# Editing a minibinder against Phage Tail Protein X

Target, Phage Tail Protein X: MTVRLIPAGTVTVELEDVTLDLACYDYLMRWTSDRVEVAKLKGYLEATYSANPGLARLGIVLPRGTVIAMPEMTISTEIKTVRLWS

Starting binder: SSPRVEKYRRILRGRKSPSAEELGDIHSAFMDALDEGDEDEAQEILDALVENGFAAVAAIIKKYAN

Here is the predicted structure of the unmutated complex.
């Protein structure tokens, strides 16, 4: 049912020991209230690497102060029943 | 300590970073503990994250509780 637009923006890493996975998770949670990390985090992570050439070369943990260009992306937050977990 | 906390202690030990799936699972477990009124368990989940070097994860998921 719900299609969400993740707006383009920037994120600056403000904490120590932040990974790109964590930064993307945090950003996506601003715009969707669902646990959506399985489908859209995977696609969004790839889009973010494409928008930030050289980001992957910084390693798994990003230095504090790293500025990440967060790409615009349209995602679906409702694809099936929510009763797969009990 | 609860079985849920012990599960995450074991999973987090020796990890370089939580995966996307693990982030969602840990966040949900934290929120479930809060929803159940078990503030002690919720705090133990945050403590387990910090103990294993994931204080940034703890800070982020706690942010969404407020």
């Amino acid at each position: 049912m719900t299609v969400r637009l993740i707006p383009a923006g920037t994120v600056t890493v403000e904490l120590e020991d932040v990974t790109l996975d964590l930064a993307c998770y945090d950003y996506l949670m601003r715009w969707t209230s669902d646990r959506v990390e399985v489908a859209k985090l995977k696609g969004y992570l790839e889009a973010t690497y494409s928008a930030n050439p050289g980001l992957a070369r910084l390693g798994i943990v990003l230095p504090r102060g790293t500025v990440i260009a967060m790409p615009e992306m349209t995602i679906s937050t409702e694809i099936k029943t929510v009763r797969l977990w009990s | 300590s609860s079985p849920r906390v012990e599960k995450y202690r074991r999973i987090l030990r020796g990890r370089k970073s939580p995966s996307a799936e693990e982030l969602g699972d840990i966040h949900s477990a934290f929120m479930d503990a809060l929803d159940e009124g078990d503030e002690d368990e919720a705090q133990e989940i945050l403590d387990a994250l910090v103990e294993n070097g994931f204080a940034a994860v703890a800070a982020i998921i706690k942010k969404y509780a407020n």

All structures and changes in binding described here were predicted by a computational model, not measured.

## L to F at position 23

For predicted binding to the target, L to F at position 23 was very harmful. In the starting binder, which served as the first template, L23 lay in helix 2 and rested against the target's D21, L22 and Y25. With F23, the model could not place the binder reliably. Phenylalanine is hydrophobic like leucine, so the likely difficulty was the size and shape of its rigid ring. The template kept L23.

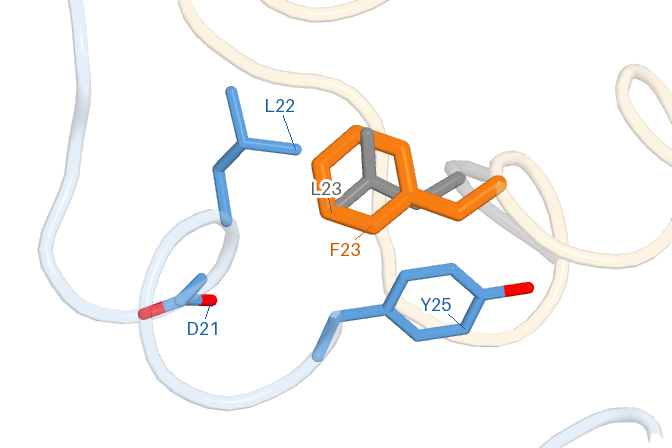
L to F at position 23, with the old side chain in gray, the new one in orange, and target residues D21, L22 and Y25 in blue. Only one of the repeated predictions is pictured each time, with dashes for its possible hydrogen bonds; a bond that most other predictions lack is treated as absent in the text.

## L to Y at position 23

The main point about L to Y at position 23 was that it weakened the modelled interaction with the target. No dependable binding arrangement emerged to compare with the leucine's contacts. Tyrosine carries a ring too, and it probably fitted poorly beside the target's D21, L22 and Y25, although the penalty was smaller than for phenylalanine. The edit was dropped.

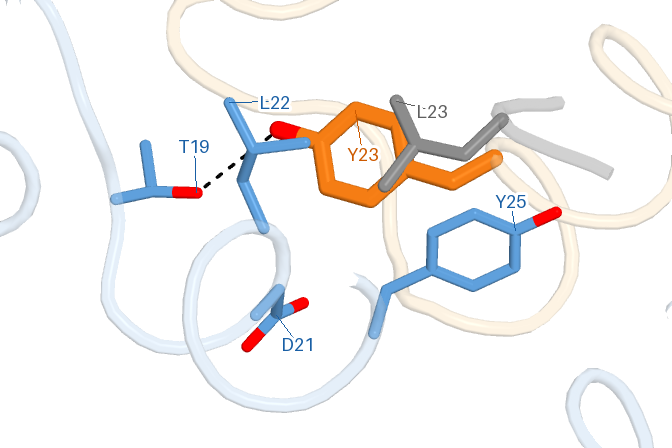
L to Y at position 23, beside target residues T19, D21, L22 and Y25.

## L to A at position 23 and Y to F at position 64

With L to A at position 23 and Y to F at position 64, the binder was predicted to bind the target far less readily. In the template, Y64 in helix 4 hydrogen-bonded to both the side chain and backbone of the target's D26 and lay against its M29. Phenylalanine lacks the hydroxyl for such bonds, while alanine removes most of the packing surface at position 23. Either loss could have mattered, but the edits came together and the variant's placement was uncertain. Neither was kept.

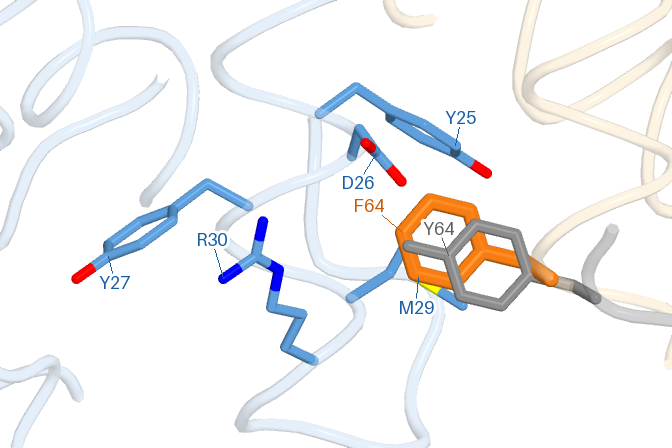
Y to F at position 64, with the variant laid onto the template's pose, near target residues Y25, D26, M29 and R30.

## D to E at position 25 and H to N at position 27

The affinity of the variant with D to E at position 25 and H to N at position 27 was estimated to be lower than the template's. In the binder's helix 2, D25 had no lasting target contact, whereas H27 hydrogen-bonded to the target's Y25. The shorter asparagine may have failed to reproduce that bond, but the variant could not be positioned with confidence and the two effects were not separated. Both edits were set aside.

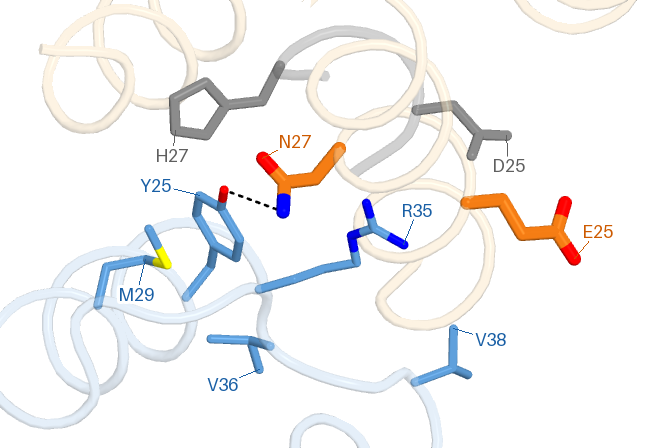
H to N at position 27 and D to E at position 25, with target residues including Y25, M29 and R35.

## L to F at position 12

L to F at position 12 left the binder's computed hold on the target as it was. Neither side chain at this helix 1 position touched the target consistently, so the larger ring apparently had nothing there to grip or obstruct. The template was unchanged.

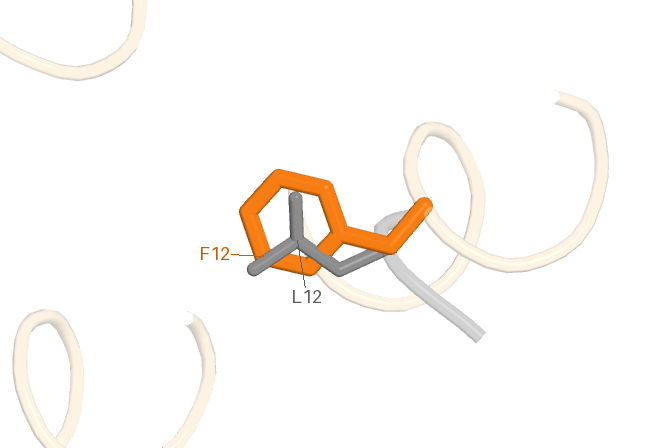
L to F at position 12, with no target residue near enough to be drawn.

## V to Q at position 57

The edit of V to Q at position 57 compromised predicted affinity for the target. V57, in helix 4, had nestled against the target's L22, and with glutamine the model settled on no clear binding mode. The longer, more flexible side chain may have been hard to accommodate where a compact one had sat. V57 stayed.

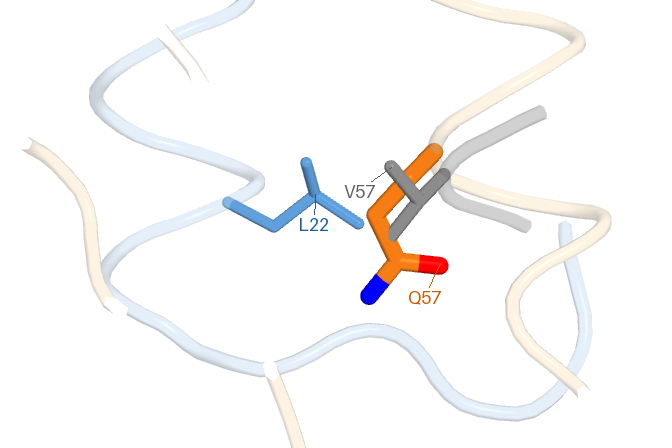
V to Q at position 57, next to the target's L22.

## L to K at position 34

For modelled binding, L to K at position 34 was inconsequential. This helix 2 residue made no sustained contact with the target as either leucine or lysine, which may explain why the added charge was tolerated. Elsewhere, the binder's Y64 gained packing against the target's D26, without evident benefit. The edit was not carried forward.

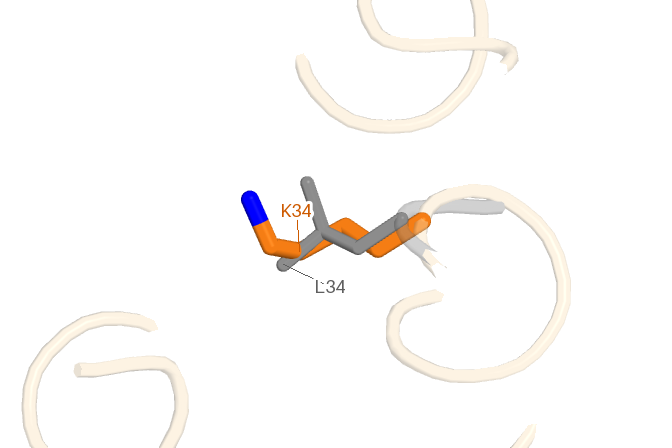
L to K at position 34, with no target residue within drawing range.

## L to R at position 23

What mattered about L to R at position 23 was that it weakened the predicted interaction. Leucine's packing against the target's D21, L22 and Y25 gave way to an uncertain placement. Arginine could in principle pair with that aspartate, but its long, charged side chain was presumably a poor match for the nonpolar surfaces alongside. The template again kept L23.

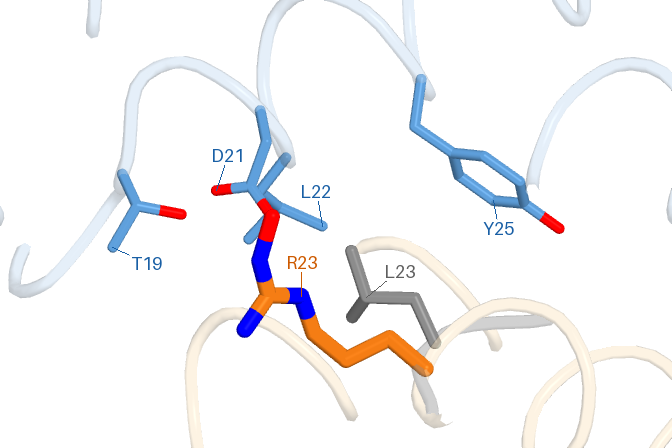
L to R at position 23, with target residues T19, D21, L22 and Y25.

## A to M at position 20

Given A to M at position 20, the binder was expected to bind the target more readily. A20, in helix 2, had only grazed the target's D21. M20 packed against the target's D21 and C24, and its own backbone formed a hydrogen bond to D21. The long, pliable side chain probably filled space that alanine left empty, and may have helped seat the backbone. This variant became the template.

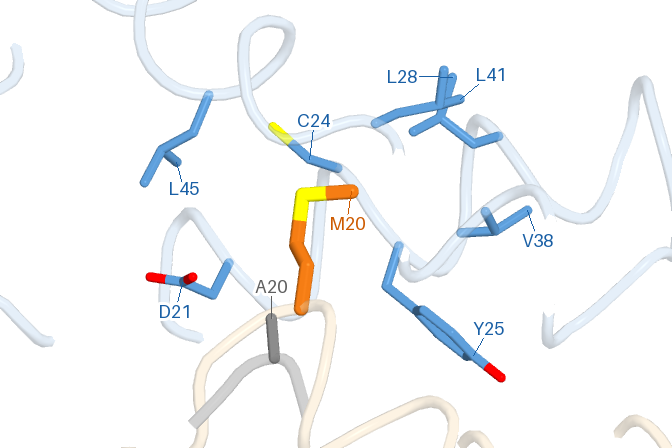
A to M at position 20, among target residues including D21, C24, Y25 and V38.

## L to I at position 23

L to I at position 23 left the binder's predicted hold tighter than that of the new template. I23 met the same target residues as leucine had, D21, L22 and Y25, so the contacts alone did not explain the gain. Isoleucine has the same size as leucine but branches closer to the backbone, which may have given a snugger fit. I23 joined M20 in the template.

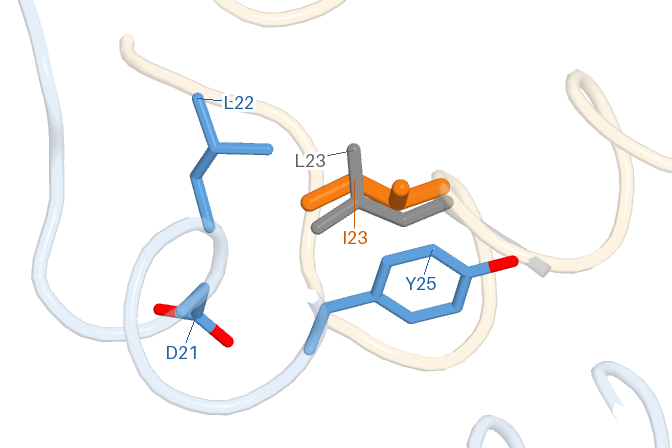
L to I at position 23, against target residues D21, L22 and Y25.

## A to R at position 59

The edit of A to R at position 59 spared computed affinity without raising it. In helix 4, A59 had just brushed the target's L15, and R59 packed against it. The hydrocarbon stem of arginine can cover a leucine, but the cost of ordering so flexible a side chain may have offset the contact. A59 was retained.

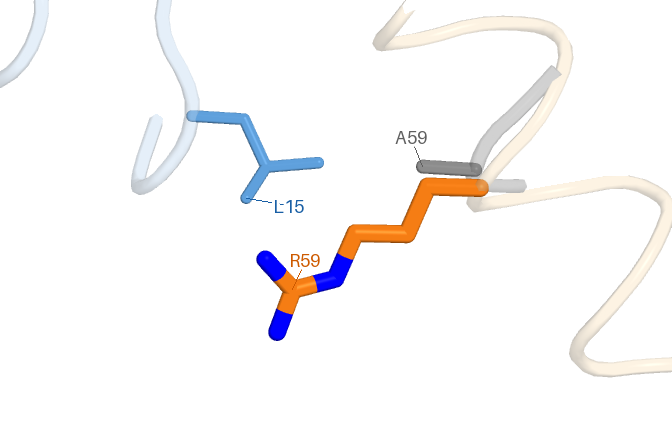
A to R at position 59, beside the target's L15.

## R to K at position 13 and V to D at position 57

For predicted binding, R to K at position 13 with V to D at position 57 was inconsequential. Loop position 13 kept its positive charge and still had no regular target contact. D57 lay against the target's L22, as valine had. Since aspartate is charged yet short, glutamine's earlier penalty may have reflected length more than polarity, although the different template and the accompanying edit clouded the comparison. Neither edit was adopted.

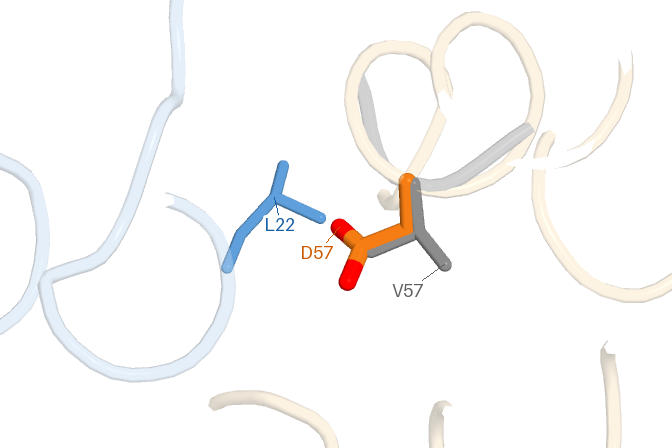
V to D at position 57, next to the target's L22.

## K to A at position 16

The point to note about K to A at position 16 was that it left the modelled interaction essentially alone. The binder's loop residue K16 had leaned on I60 in a target loop, which alanine hardly reached. That contact therefore seemed to contribute little. The template kept K16.

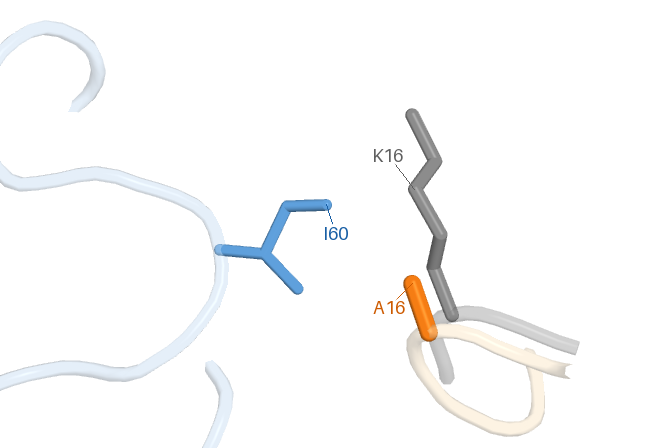
K to A at position 16, near the target's I60.

## M to Y at position 20

With M to Y at position 20, the binder was predicted to bind much as before. In the current template, M20 contacted the target's D21, C24, Y25 and V38. Y20 preserved these contacts and the backbone hydrogen bond to D21, extended to the target's L28 and A39, and hydrogen-bonded to the backbone of V38. The site evidently had room for a ring, though why the added contacts brought no gain was unclear. M20 stayed.

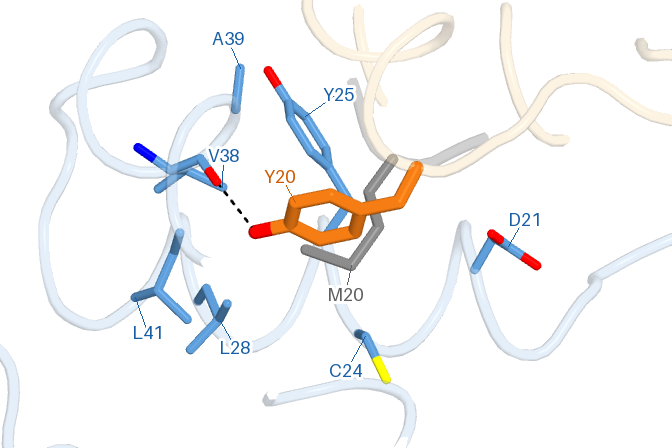
M to Y at position 20, with target residues including D21, C24, Y25, L28, V38 and A39.

## E to Y at position 21

The affinity of the variant with E to Y at position 21 was estimated to be close to the template's. From helix 2, both glutamate and tyrosine merely skimmed the target's A39, probably too lightly for the exchange of a charge for a ring to matter. The edit was not kept.

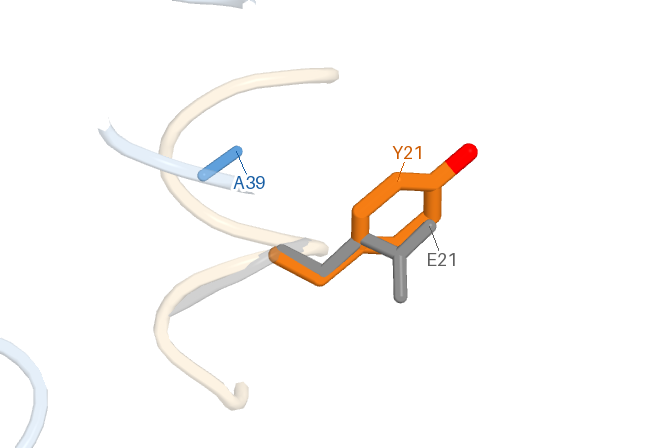
E to Y at position 21, near the target's A39.

## P to L at position 18 and M to Q at position 31

Together, P to L at position 18 and M to Q at position 31 made the computed hold on the target tighter than the template's. In the binder's loop, P18 had lightly touched the target's D21, and L18 lightly touched T19 as well. In helix 2, Q31 lay against the target's R35, as methionine had, while elsewhere the binder's K16 lost its packing against the target's I60.

A polar amide may suit an arginine neighbour better, and replacing proline may have let the loop relax, but the contacts offered no clear explanation and neither edit was tested alone. Both entered the template.

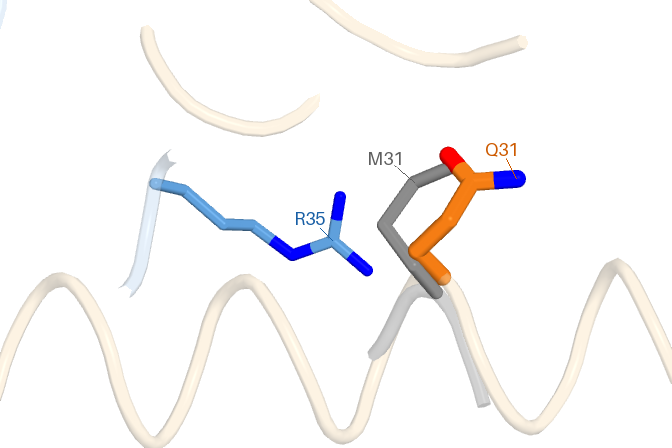
M to Q at position 31, beside the target's R35.

## I to L at position 45

The edit of I to L at position 45 spared predicted affinity, leaving it about level. Neither isomer at this helix 3 position engaged the target steadily. The binder's S28 lost its packing against the target's R35, at no apparent cost. I45 was retained.

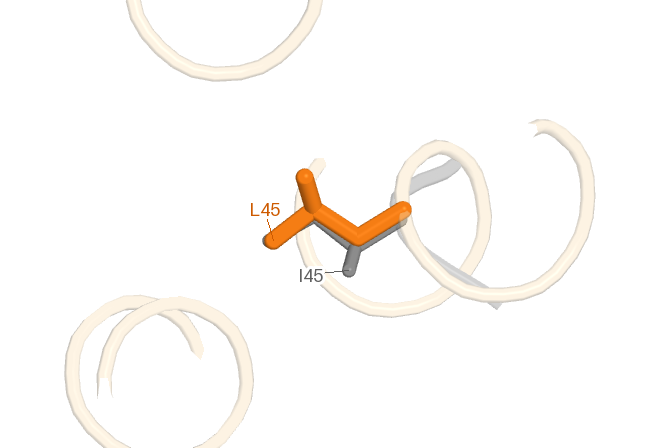
I to L at position 45, with no target residue close enough to appear.

## H to I at position 27

For modelled binding, H to I at position 27 was very harmful. H27 had hydrogen-bonded to the target's Y25 and rested against its R35. I27 touched Y25, but its hydrocarbon side chain could form no hydrogen bond, and it no longer packed against R35. The binder's S28 also lost its packing against R35, though the same loss had been harmless in the preceding variant. Histidine's own contacts were thus the likelier cause, and H27 stayed.

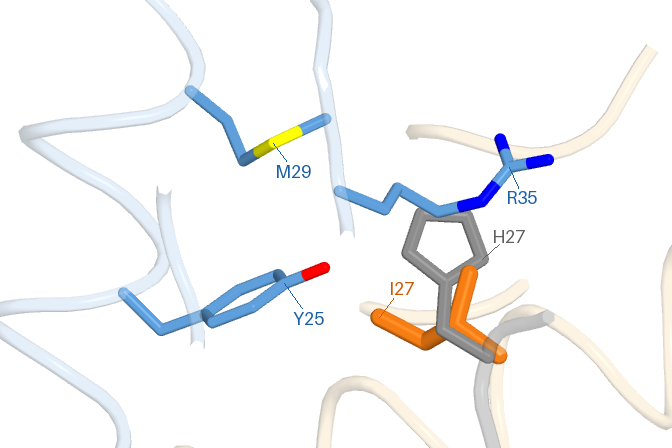
H to I at position 27, with target residues Y25, M29 and R35.

## The final design and what the target favored

The best design carried P to L at position 18, A to M at position 20, L to I at position 23 and M to Q at position 31. It was predicted to bind far better than the starting binder, with a confidently modelled interface.

Final binder: SSPRVEKYRRILRGRKSLSMEEIGDIHSAFQDALDEGDEDEAQEILDALVENGFAAVAAIIKKYAN

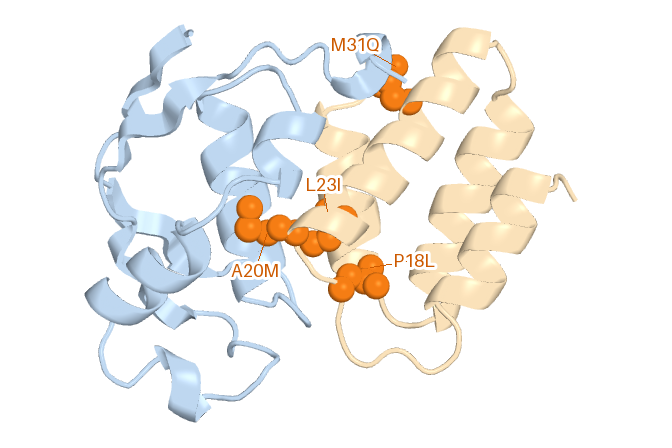
The whole final complex, with the target in pale blue, the binder in pale orange, and side chains that differ from the start as orange spheres.

The predictions favored an interface carried by binder helices 2 and 4. In helix 2, position 23 called for a medium-sized, branched aliphatic side chain, preferably isoleucine, against the target's D21, L22 and Y25. Position 20 rewarded a larger residue than alanine, with methionine and tyrosine performing alike. Histidine was preferred at position 27, where it hydrogen-bonded to the target's Y25 and joined the binder's S28 and Q31 around the target's R35. Q31 was favored as a pair with L18, their separate contributions unknown.

In helix 4, the binder's A56 met the target's L15, and its V57 and I60 covered the target's L22, with short side chains apparently suiting position 57. The target's D26 formed a salt bridge with the binder's K63 and hydrogen bonds with its Y64, suggesting a place for a positive charge and an aromatic hydroxyl. Neither residue was edited alone, however, and K63 also lay near the like charge of the target's R30.

The predictions argued against aromatic rings or arginine at position 23, isoleucine at position 27 and glutamine at position 57, and against pairing the binder's A23 with F64 or E25 with N27. Single edits at the fringe of the interface or away from it made little difference to predicted binding.